Substitutions in a nanobody directed at a primase C-terminal domain protein

The target is the DNA primase/nucleoside triphosphatase C-terminal domain-containing protein from Bacillales.

Target sequence: MIEKFIEENIESDVKSFETIDDLYKRYLCFCEVNGLEALTKRMLNNRLSKLNVGVRHKRMRNYSLEYDRQGVKLLPCKY

Starting nanobody, numbered sequentially along its chain: QVQLQESGGGLVQPGGSLRLSCAASGTDDDLDLVGWYRQAPGKERELVASILNEDYLLYAESVEGRFTISRDNVKNTLYLQMNSLKPEDTAMYYCRDILSQSWGQGTQVTVSS

Folding the sequences together gives this model.
Amino acid sequence: MIEKFIEENIESDVKSFETIDDLYKRYLCFCEVNGLEALTKRMLNNRLSKLNVGVRHKRMRNYSLEYDRQGVKLLPCKY
Amino acid sequence: QVQLQESGGGLVQPGGSLRLSCAASGTDDDLDLVGWYRQAPGKERELVASILNEDYLLYAESVEGRFTISRDNVKNTLYLQMNSLKPEDTAMYYCRDILSQSWGQGTQVTVSS
């Protein structure tokens, strides 16, 4: 399930990052197309860490924290 | 918090048509990651149709060619046009915002002679 999402939608790229919000939006599309019940955003992010898919990163932007994963890139969206 | 209100259900004969509406409030964005689901008595809730984005519509195999999902982003309204209705389409129909996991209260569709 999560491994198929990673395989189909994410590639390693040391120069790239993706916000967890963008990763989660793609994940929700994947779940809907595959008839799967989606994990929460927090649960997805935890699973990606356990599978060593990028590295958690946070950034202060416009007085708020933004969360992303470094070292990953979303493949072109088919949705 | 996104709030959803369905309407347009009713009793219709086989072969008939209905148009369901779902008014969305509590969001400023275009309606993406939204859909229609249904639940017949004694069965699990199932996908009917969804809009992932403007260019990607998803239909359950059982309704493809008969139902059309659409949206009006000015009115923040999601629609389901249901044609060639069959008794098997009898169910409570629910509108869902997938991103927020919000559900409407449902509207009953009954297809019967």

Every statement about binding rests on a computed assessment of a predicted structure, and nothing here is measured.

1. The first candidate carries I98Y and scores far below the starting design, which remains the running best. Ile98, in the binder's CDR3, rests against Leu28 and Glu32 on a target helix, whereas the tyrosine version has no reliable modelled placement. A large, rigid ring probably fits poorly in a space that suits an aliphatic side chain.

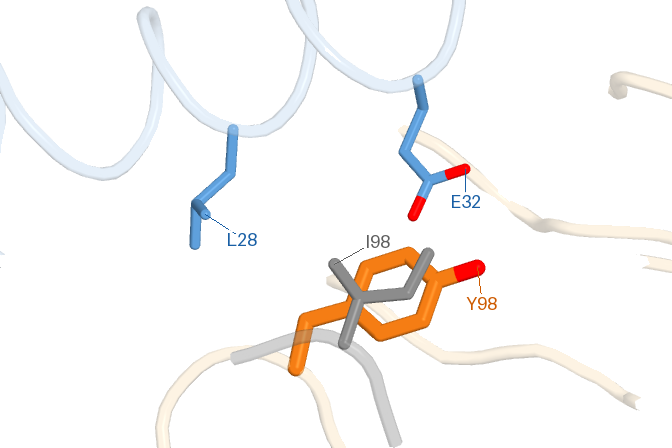
I98Y beside target Leu28 and Glu32, with the old side chain in gray, the new one in orange and the target's residues in blue. Here and below, any dashes link polar atoms that lie close in one sampled model; the text counts only contacts that most of the models share.

2. With R96E, predicted affinity is far lower than that of the running best. Arg96 of CDR3 only grazes target Glu32, yet the complex can no longer be modelled with confidence once it is replaced. Exchanging a positive charge for a negative one near that carboxylate plausibly turns attraction into repulsion.

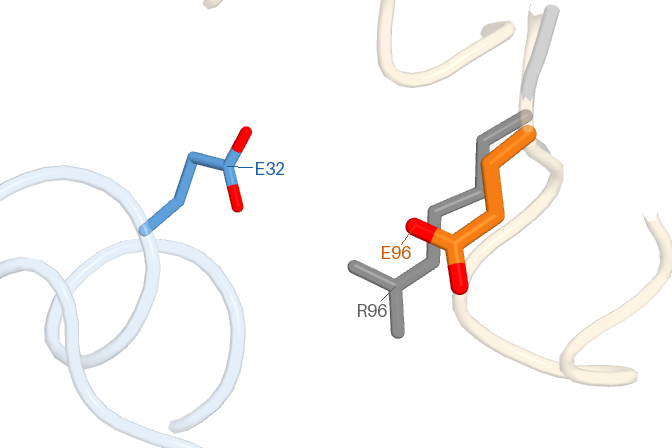
R96E near target Glu32, with the candidate overlaid on the earlier pose.

3. Y56K+L58A+R96V scores far below the running best. In the binder's CDR2, Tyr56 lies against target Val33, Lys78 and Tyr79, and Leu58 against target Glu32. The candidate gives up an aromatic ring, much of the leucine's nonpolar surface and the positive charge at 96, and its docking is uncertain. Any of these losses could be responsible.

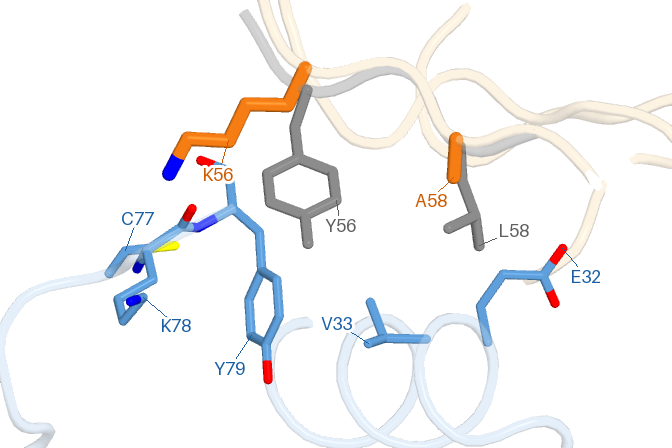
Y56K and L58A overlaid on the earlier pose, with target Glu32, Val33, Lys78 and Tyr79.

4. The pair L52Y+L58I gives a much lower predicted affinity than the running best. Leu52 of CDR2 touches target Cys29, Glu32 and Tyr79, bridging the helix and the terminal loop, while Leu58 also meets Glu32. No dependable pose emerges for the candidate. Tyrosine may crowd the bridging position, although the altered branching at 58 could also matter.

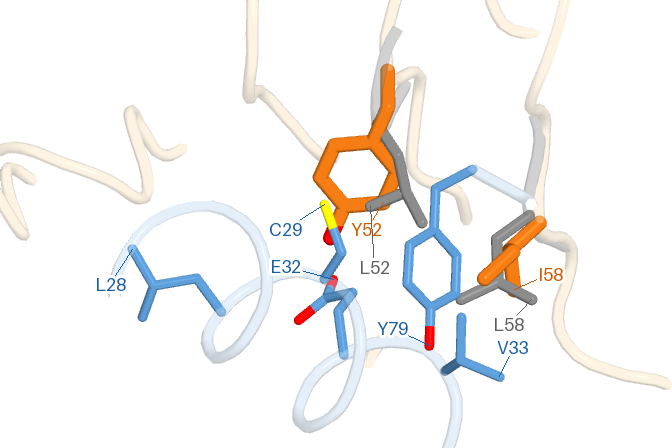
L52Y and L58I overlaid on the earlier pose, near target Cys29, Glu32, Val33 and Tyr79.

5. N53P+Y56Q+I98F scores well below the running best and yields no trustworthy complex. Binder Asn53 hydrogen-bonds to the backbone of target Tyr79, something proline has no donor to do. Glutamine removes the ring that lies against Val33, Lys78 and Tyr79, and phenylalanine adds bulk beside target Leu28 and Glu32. The separate costs cannot be resolved.

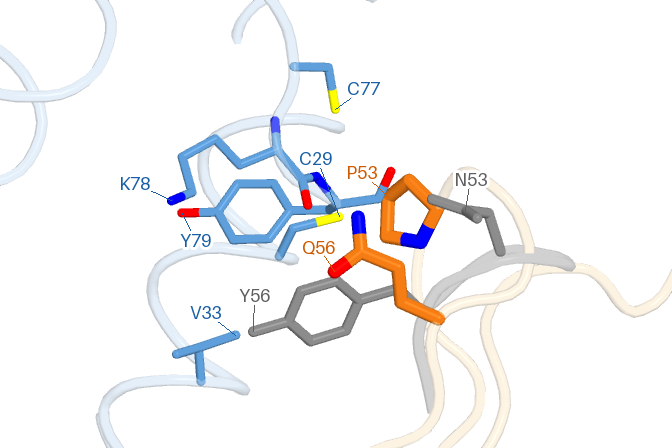
Y56Q and N53P overlaid on the earlier pose, with target Val33, Lys78 and Tyr79.

6. For S50R, predicted affinity falls far below the running best. Ser50 in CDR2 sits against target Glu32 and hydrogen-bonds to it, a bond that framework Tyr37 also makes. Arginine might be expected to pair with a glutamate, but the model finds no convincing arrangement. The likely reason is that this position has room for a short hydroxyl group and not for a long charged chain.

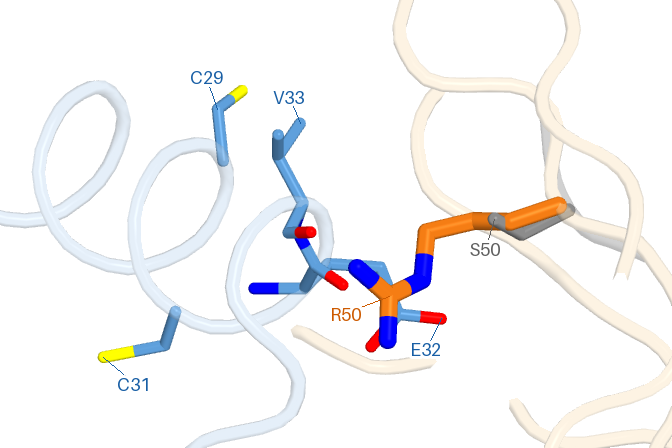
S50R overlaid on the earlier pose, near target Cys29, Glu32 and Val33.

7. L52R scores far below the running best. The leucine's contacts with target Cys29, Glu32 and Tyr79 give way to an unresolved binding mode. Since this is the only substitution, position 52 is itself sensitive, presumably because a long, charged side chain cannot reproduce the compact nonpolar fit of leucine.

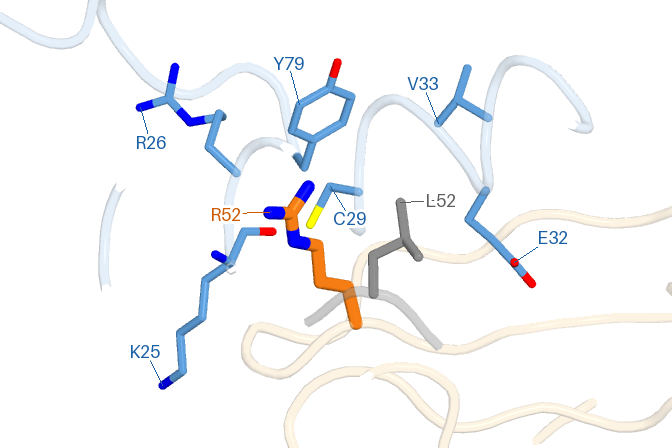
L52R overlaid on the earlier pose, among target Lys25, Cys29, Glu32 and Tyr79.

8. Predicted affinity is lower with N53F than with the running best, though the drop is smaller than those so far. Phenylalanine lacks the polar group with which binder Asn53 reaches the backbone of target Tyr79, and the candidate's placement is doubtful. Both the lost bond and the added bulk may contribute.

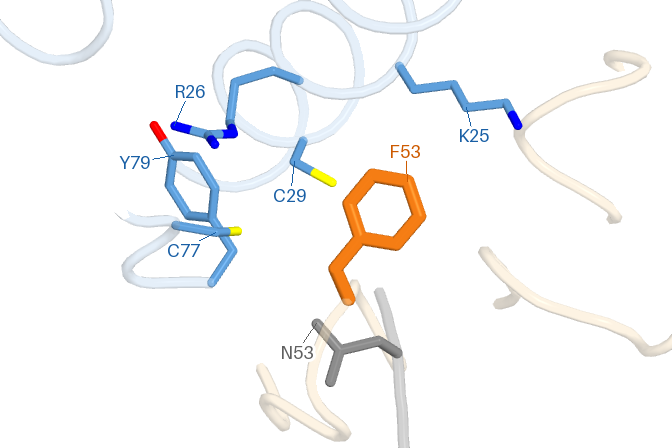
N53F with target Lys25, Arg26, Cys29, Cys77 and Tyr79.

9. D30G+D32E+L99I scores above the starting design and becomes the running best. In CDR1, binder Asp32 has no stable contact, but the longer Glu32 lies against target Lys25 and forms a salt bridge with it. Position 30 makes no lasting contact as either residue. In CDR3, Ile99 gives up the leucine's contact with Lys25 and only brushes target Leu28. Elsewhere, binder Asn53 settles against target Cys29 and Cys77 while losing its side-chain bond to the Tyr79 backbone, and binder Tyr56 leaves Val33. The salt bridge is an appealing explanation for the gain, but it is not tested alone.

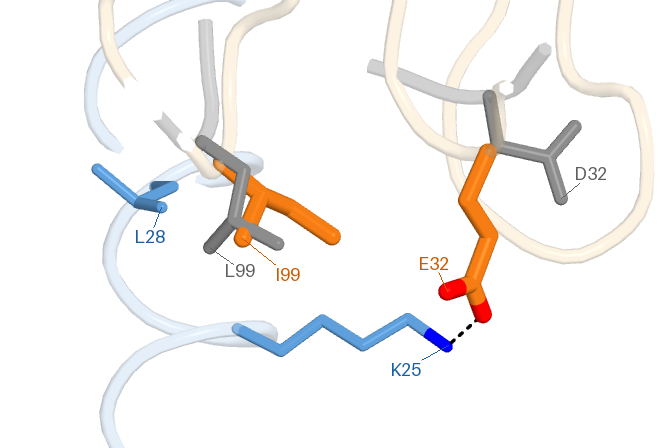
L99I and D32E beside target Lys25 and Leu28.

10. Adding N53S gives a higher predicted affinity, and this candidate takes over as the running best. Binder Asn53 rests on target Cys29 and Cys77 and bonds to Tyr79 only from backbone to backbone. Serine gives up the cysteine contacts and hydrogen-bonds to the Tyr79 backbone, while binder Tyr56 regains target Val33. A smaller polar side chain seems to let CDR2 seat more comfortably against the terminal loop.

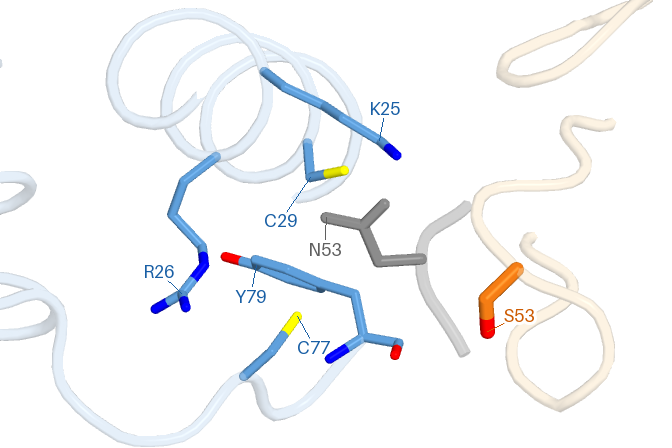
N53S near target Cys29, Cys77 and Tyr79.

11. L52W scores far below the new running best. Leucine still fits among target Cys29, Glu32 and Tyr79, whereas tryptophan leaves the nanobody without a credible position. Because both residues are hydrophobic, the result suggests that size and shape matter here beyond nonpolar character.

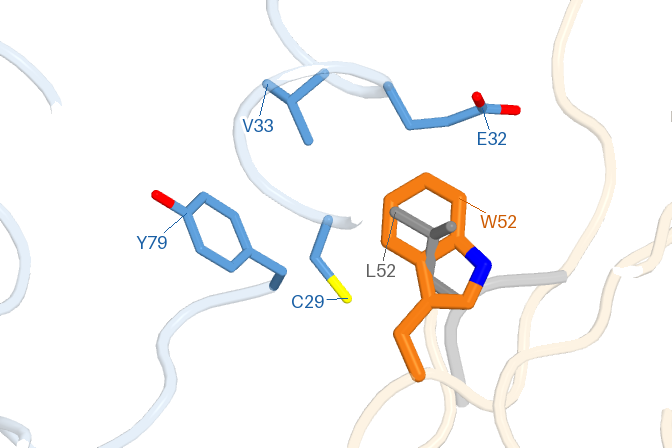
L52W among target Cys29, Glu32, Val33 and Tyr79.

12. S53K+Y56F has a lower predicted affinity than the running best. Binder Lys53 keeps a hydrogen bond to the backbone of target Tyr79 and also lies against that residue. Phe56 retains the Tyr79 contact but loses the one that tyrosine makes with target Val33. The missing contact may explain the decline, as may a positive charge near target Lys78, and the two substitutions cannot be weighed separately.

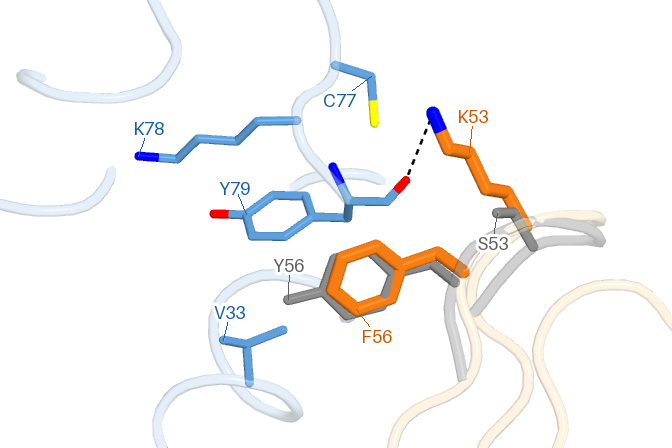
Y56F and S53K with target Val33, Cys77, Lys78 and Tyr79.

13. The combination L52I+L58R+I98T scores far below the running best, with no well-defined complex. All three original side chains touch target Glu32, with Leu52 also meeting Cys29 and Tyr79, Leu58 meeting Val33 and Ile98 meeting Leu28. Reshaping one and making the other two polar probably dismantles the nonpolar surroundings of the glutamate, though no single substitution can be blamed.

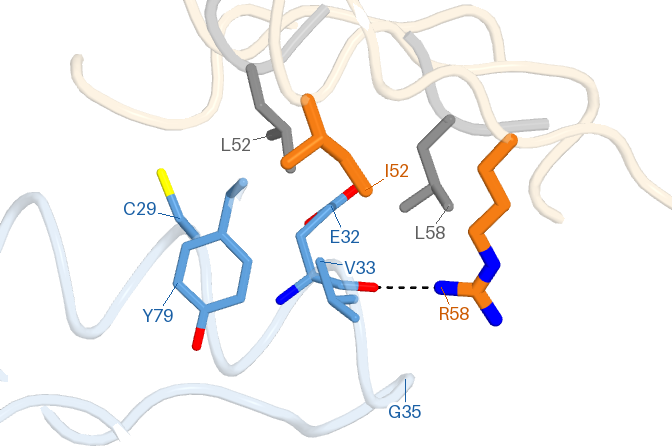
L52I and L58R near target Cys29, Glu32, Val33 and Tyr79.

14. With L52T, predicted affinity is far lower than for the running best, and the binding mode is again indeterminate. Threonine is shorter and more polar than leucine and branches closer to the backbone, so it may fail to span target Cys29, Glu32 and Tyr79. Shrinking this side chain evidently fares as poorly as enlarging it.

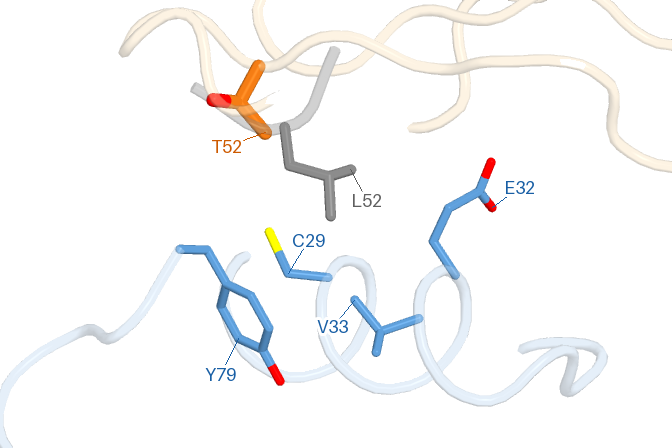
L52T overlaid on the earlier pose, with target Cys29, Glu32, Val33 and Tyr79.

15. L33N+L52I+Y56M scores below the running best. The nanobody shifts on the target, and Asn33 in CDR1 barely reaches target Leu28, where leucine covers both Leu28 and Cys29. Ile52 now meets Leu28 and Cys29 in place of Glu32 and Tyr79, and Met56 lies against Lys25, Cys29 and Tyr79. Binder Leu47 gains contact with target Glu32, while binder Ser53 touches Lys25 and binder Asp55 forms a salt bridge with it. These additions apparently do not repay the losses, which include the salt bridge from binder Glu32 to Lys25 and both the packing and hydrogen bond of Ser50 with target Glu32.

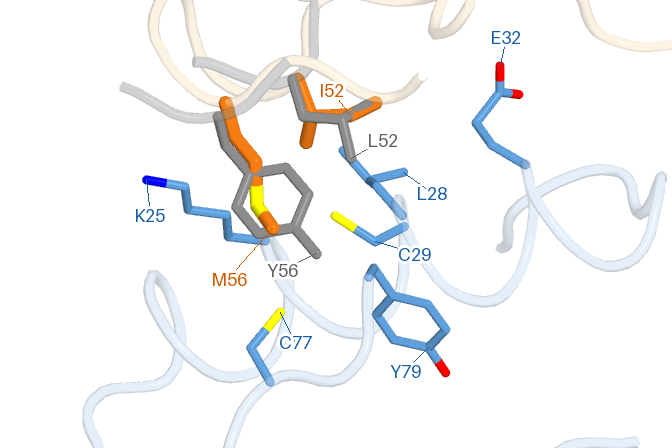
L52I and Y56M with target Lys25, Leu28, Cys29, Glu32 and Tyr79, the old binder overlaid on the new pose.

16. S53Y+I98S lowers predicted affinity sharply relative to the running best. Binder Ser53 bonds to the Tyr79 backbone and Ile98 covers target Leu28 and Glu32, but the candidate cannot be placed reliably. A ring at 53 recalls the unfavorable phenylalanine, and serine at 98 removes nonpolar surface, so either could account for the result.

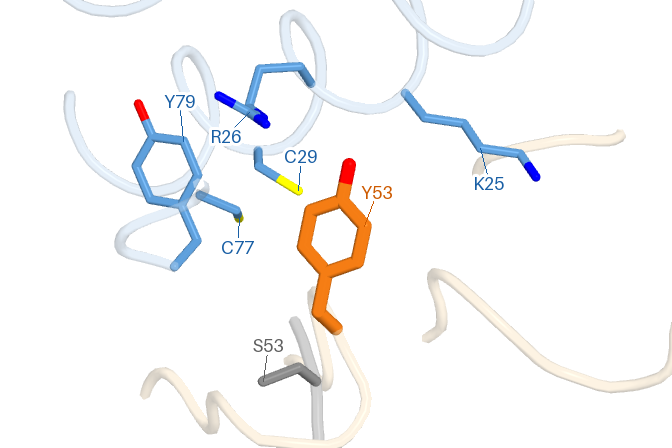
S53Y near target Lys25, Arg26, Cys29, Cys77 and Tyr79.

17. E54P scores about level with the running best, which is retained. Neither glutamate nor proline at this CDR2 position keeps a contact with the target. The loop appears to tolerate both the lost charge and the stiffer backbone, even next to Ser53.

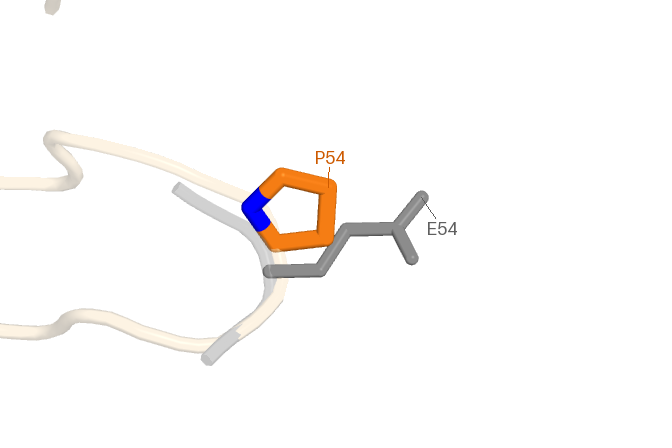
E54P, with no target residue close enough to be drawn.

18. For D28E+I98L, predicted affinity is higher, and the candidate becomes the running best. Position 28 of the binder's CDR1 has no persistent contact before or after. Leu98 stays against target Glu32 but drops the isoleucine's contact with Leu28, while binder Ile99 comes to rest on target Lys25 and binder Gln101 hydrogen-bonds to target Tyr24. Leucine's different branching may let CDR3 settle along the helix, although a contribution from D28E is not excluded.

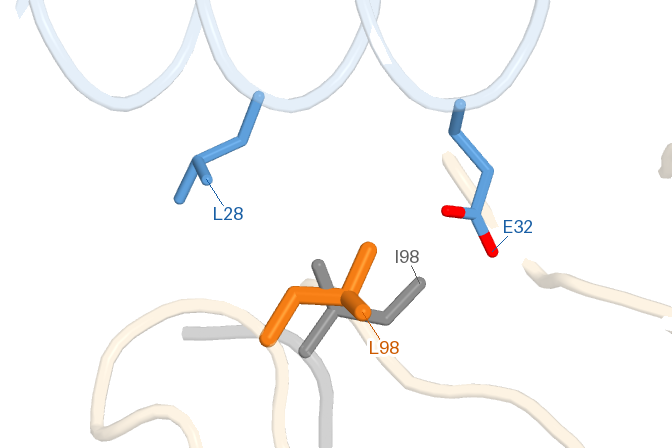
I98L beside target Leu28 and Glu32.

19. S50K+L52Y+L98V scores far below the running best and has no convincing pose. Lysine replaces the serine that bonds to target Glu32, tyrosine replaces the leucine among Cys29, Glu32 and Tyr79, and valine shortens another side chain touching Glu32. The outcome agrees with the earlier sensitivity of positions 50 and 52, but says little about valine on its own.

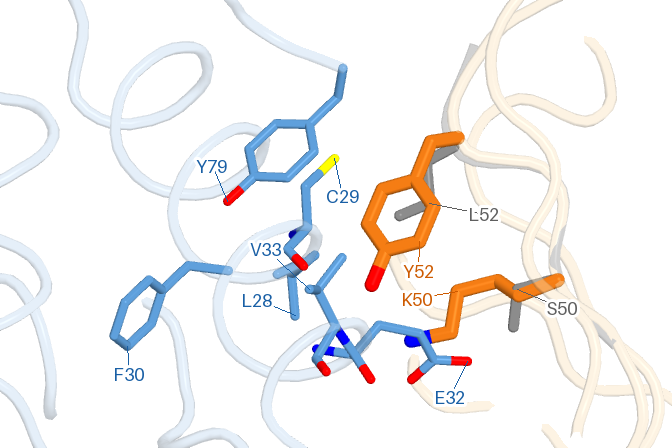
L52Y and S50K overlaid on the earlier pose, near target Cys29, Glu32, Val33 and Tyr79.

The best design overall is candidate 18, which carries D28E+D30G+D32E+N53S+I98L+L99I. Its predicted affinity is far higher than that of the starting nanobody, and its interface is modelled with confidence.

Final sequence: QVQLQESGGGLVQPGGSLRLSCAASGTEDGLELVGWYRQAPGKERELVASILSEDYLLYAESVEGRFTISRDNVKNTLYLQMNSLKPEDTAMYYCRDLISQSWGQGTQVTVSS

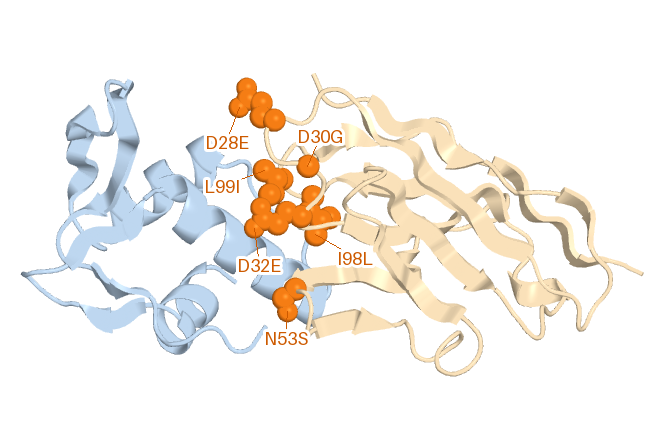
The whole final complex, with the target in pale blue, the binder in pale orange and the side chains that differ from the start as orange spheres.

The predictions favor a binder that surrounds target Glu32 with hydroxyl groups and aliphatic side chains. Binder Tyr37 and Ser50 supply the hydrogen bonds, Leu52, Leu58 and Leu98 supply the packing, and Arg96 is best kept. Position 52 is especially demanding, since every candidate lacking its leucine scores lower. Toward the target's terminal loop, the models prefer a small polar residue at 53 for the Tyr79 backbone, with Tyr56 lying across Val33 and Tyr79. Along the helix, the best design sets Leu33 against target Lys25, Leu28 and Cys29, binder Glu32 and Ile99 against Lys25, and Gln101 against Tyr24, although these contacts are not tested individually.

The predictions disfavor aromatic rings at binder positions 52, 53 and 98, long basic side chains at 50 and 52, threonine at 52 and an acid at 96. Polar replacements at 33, 58 and 98 also fare poorly, but only ever in combination with other substitutions. Position 54 accepts proline with little predicted effect. Overall, the modelled gains come from modest changes in length and branching that leave the hydrogen bonds to target Glu32 in place.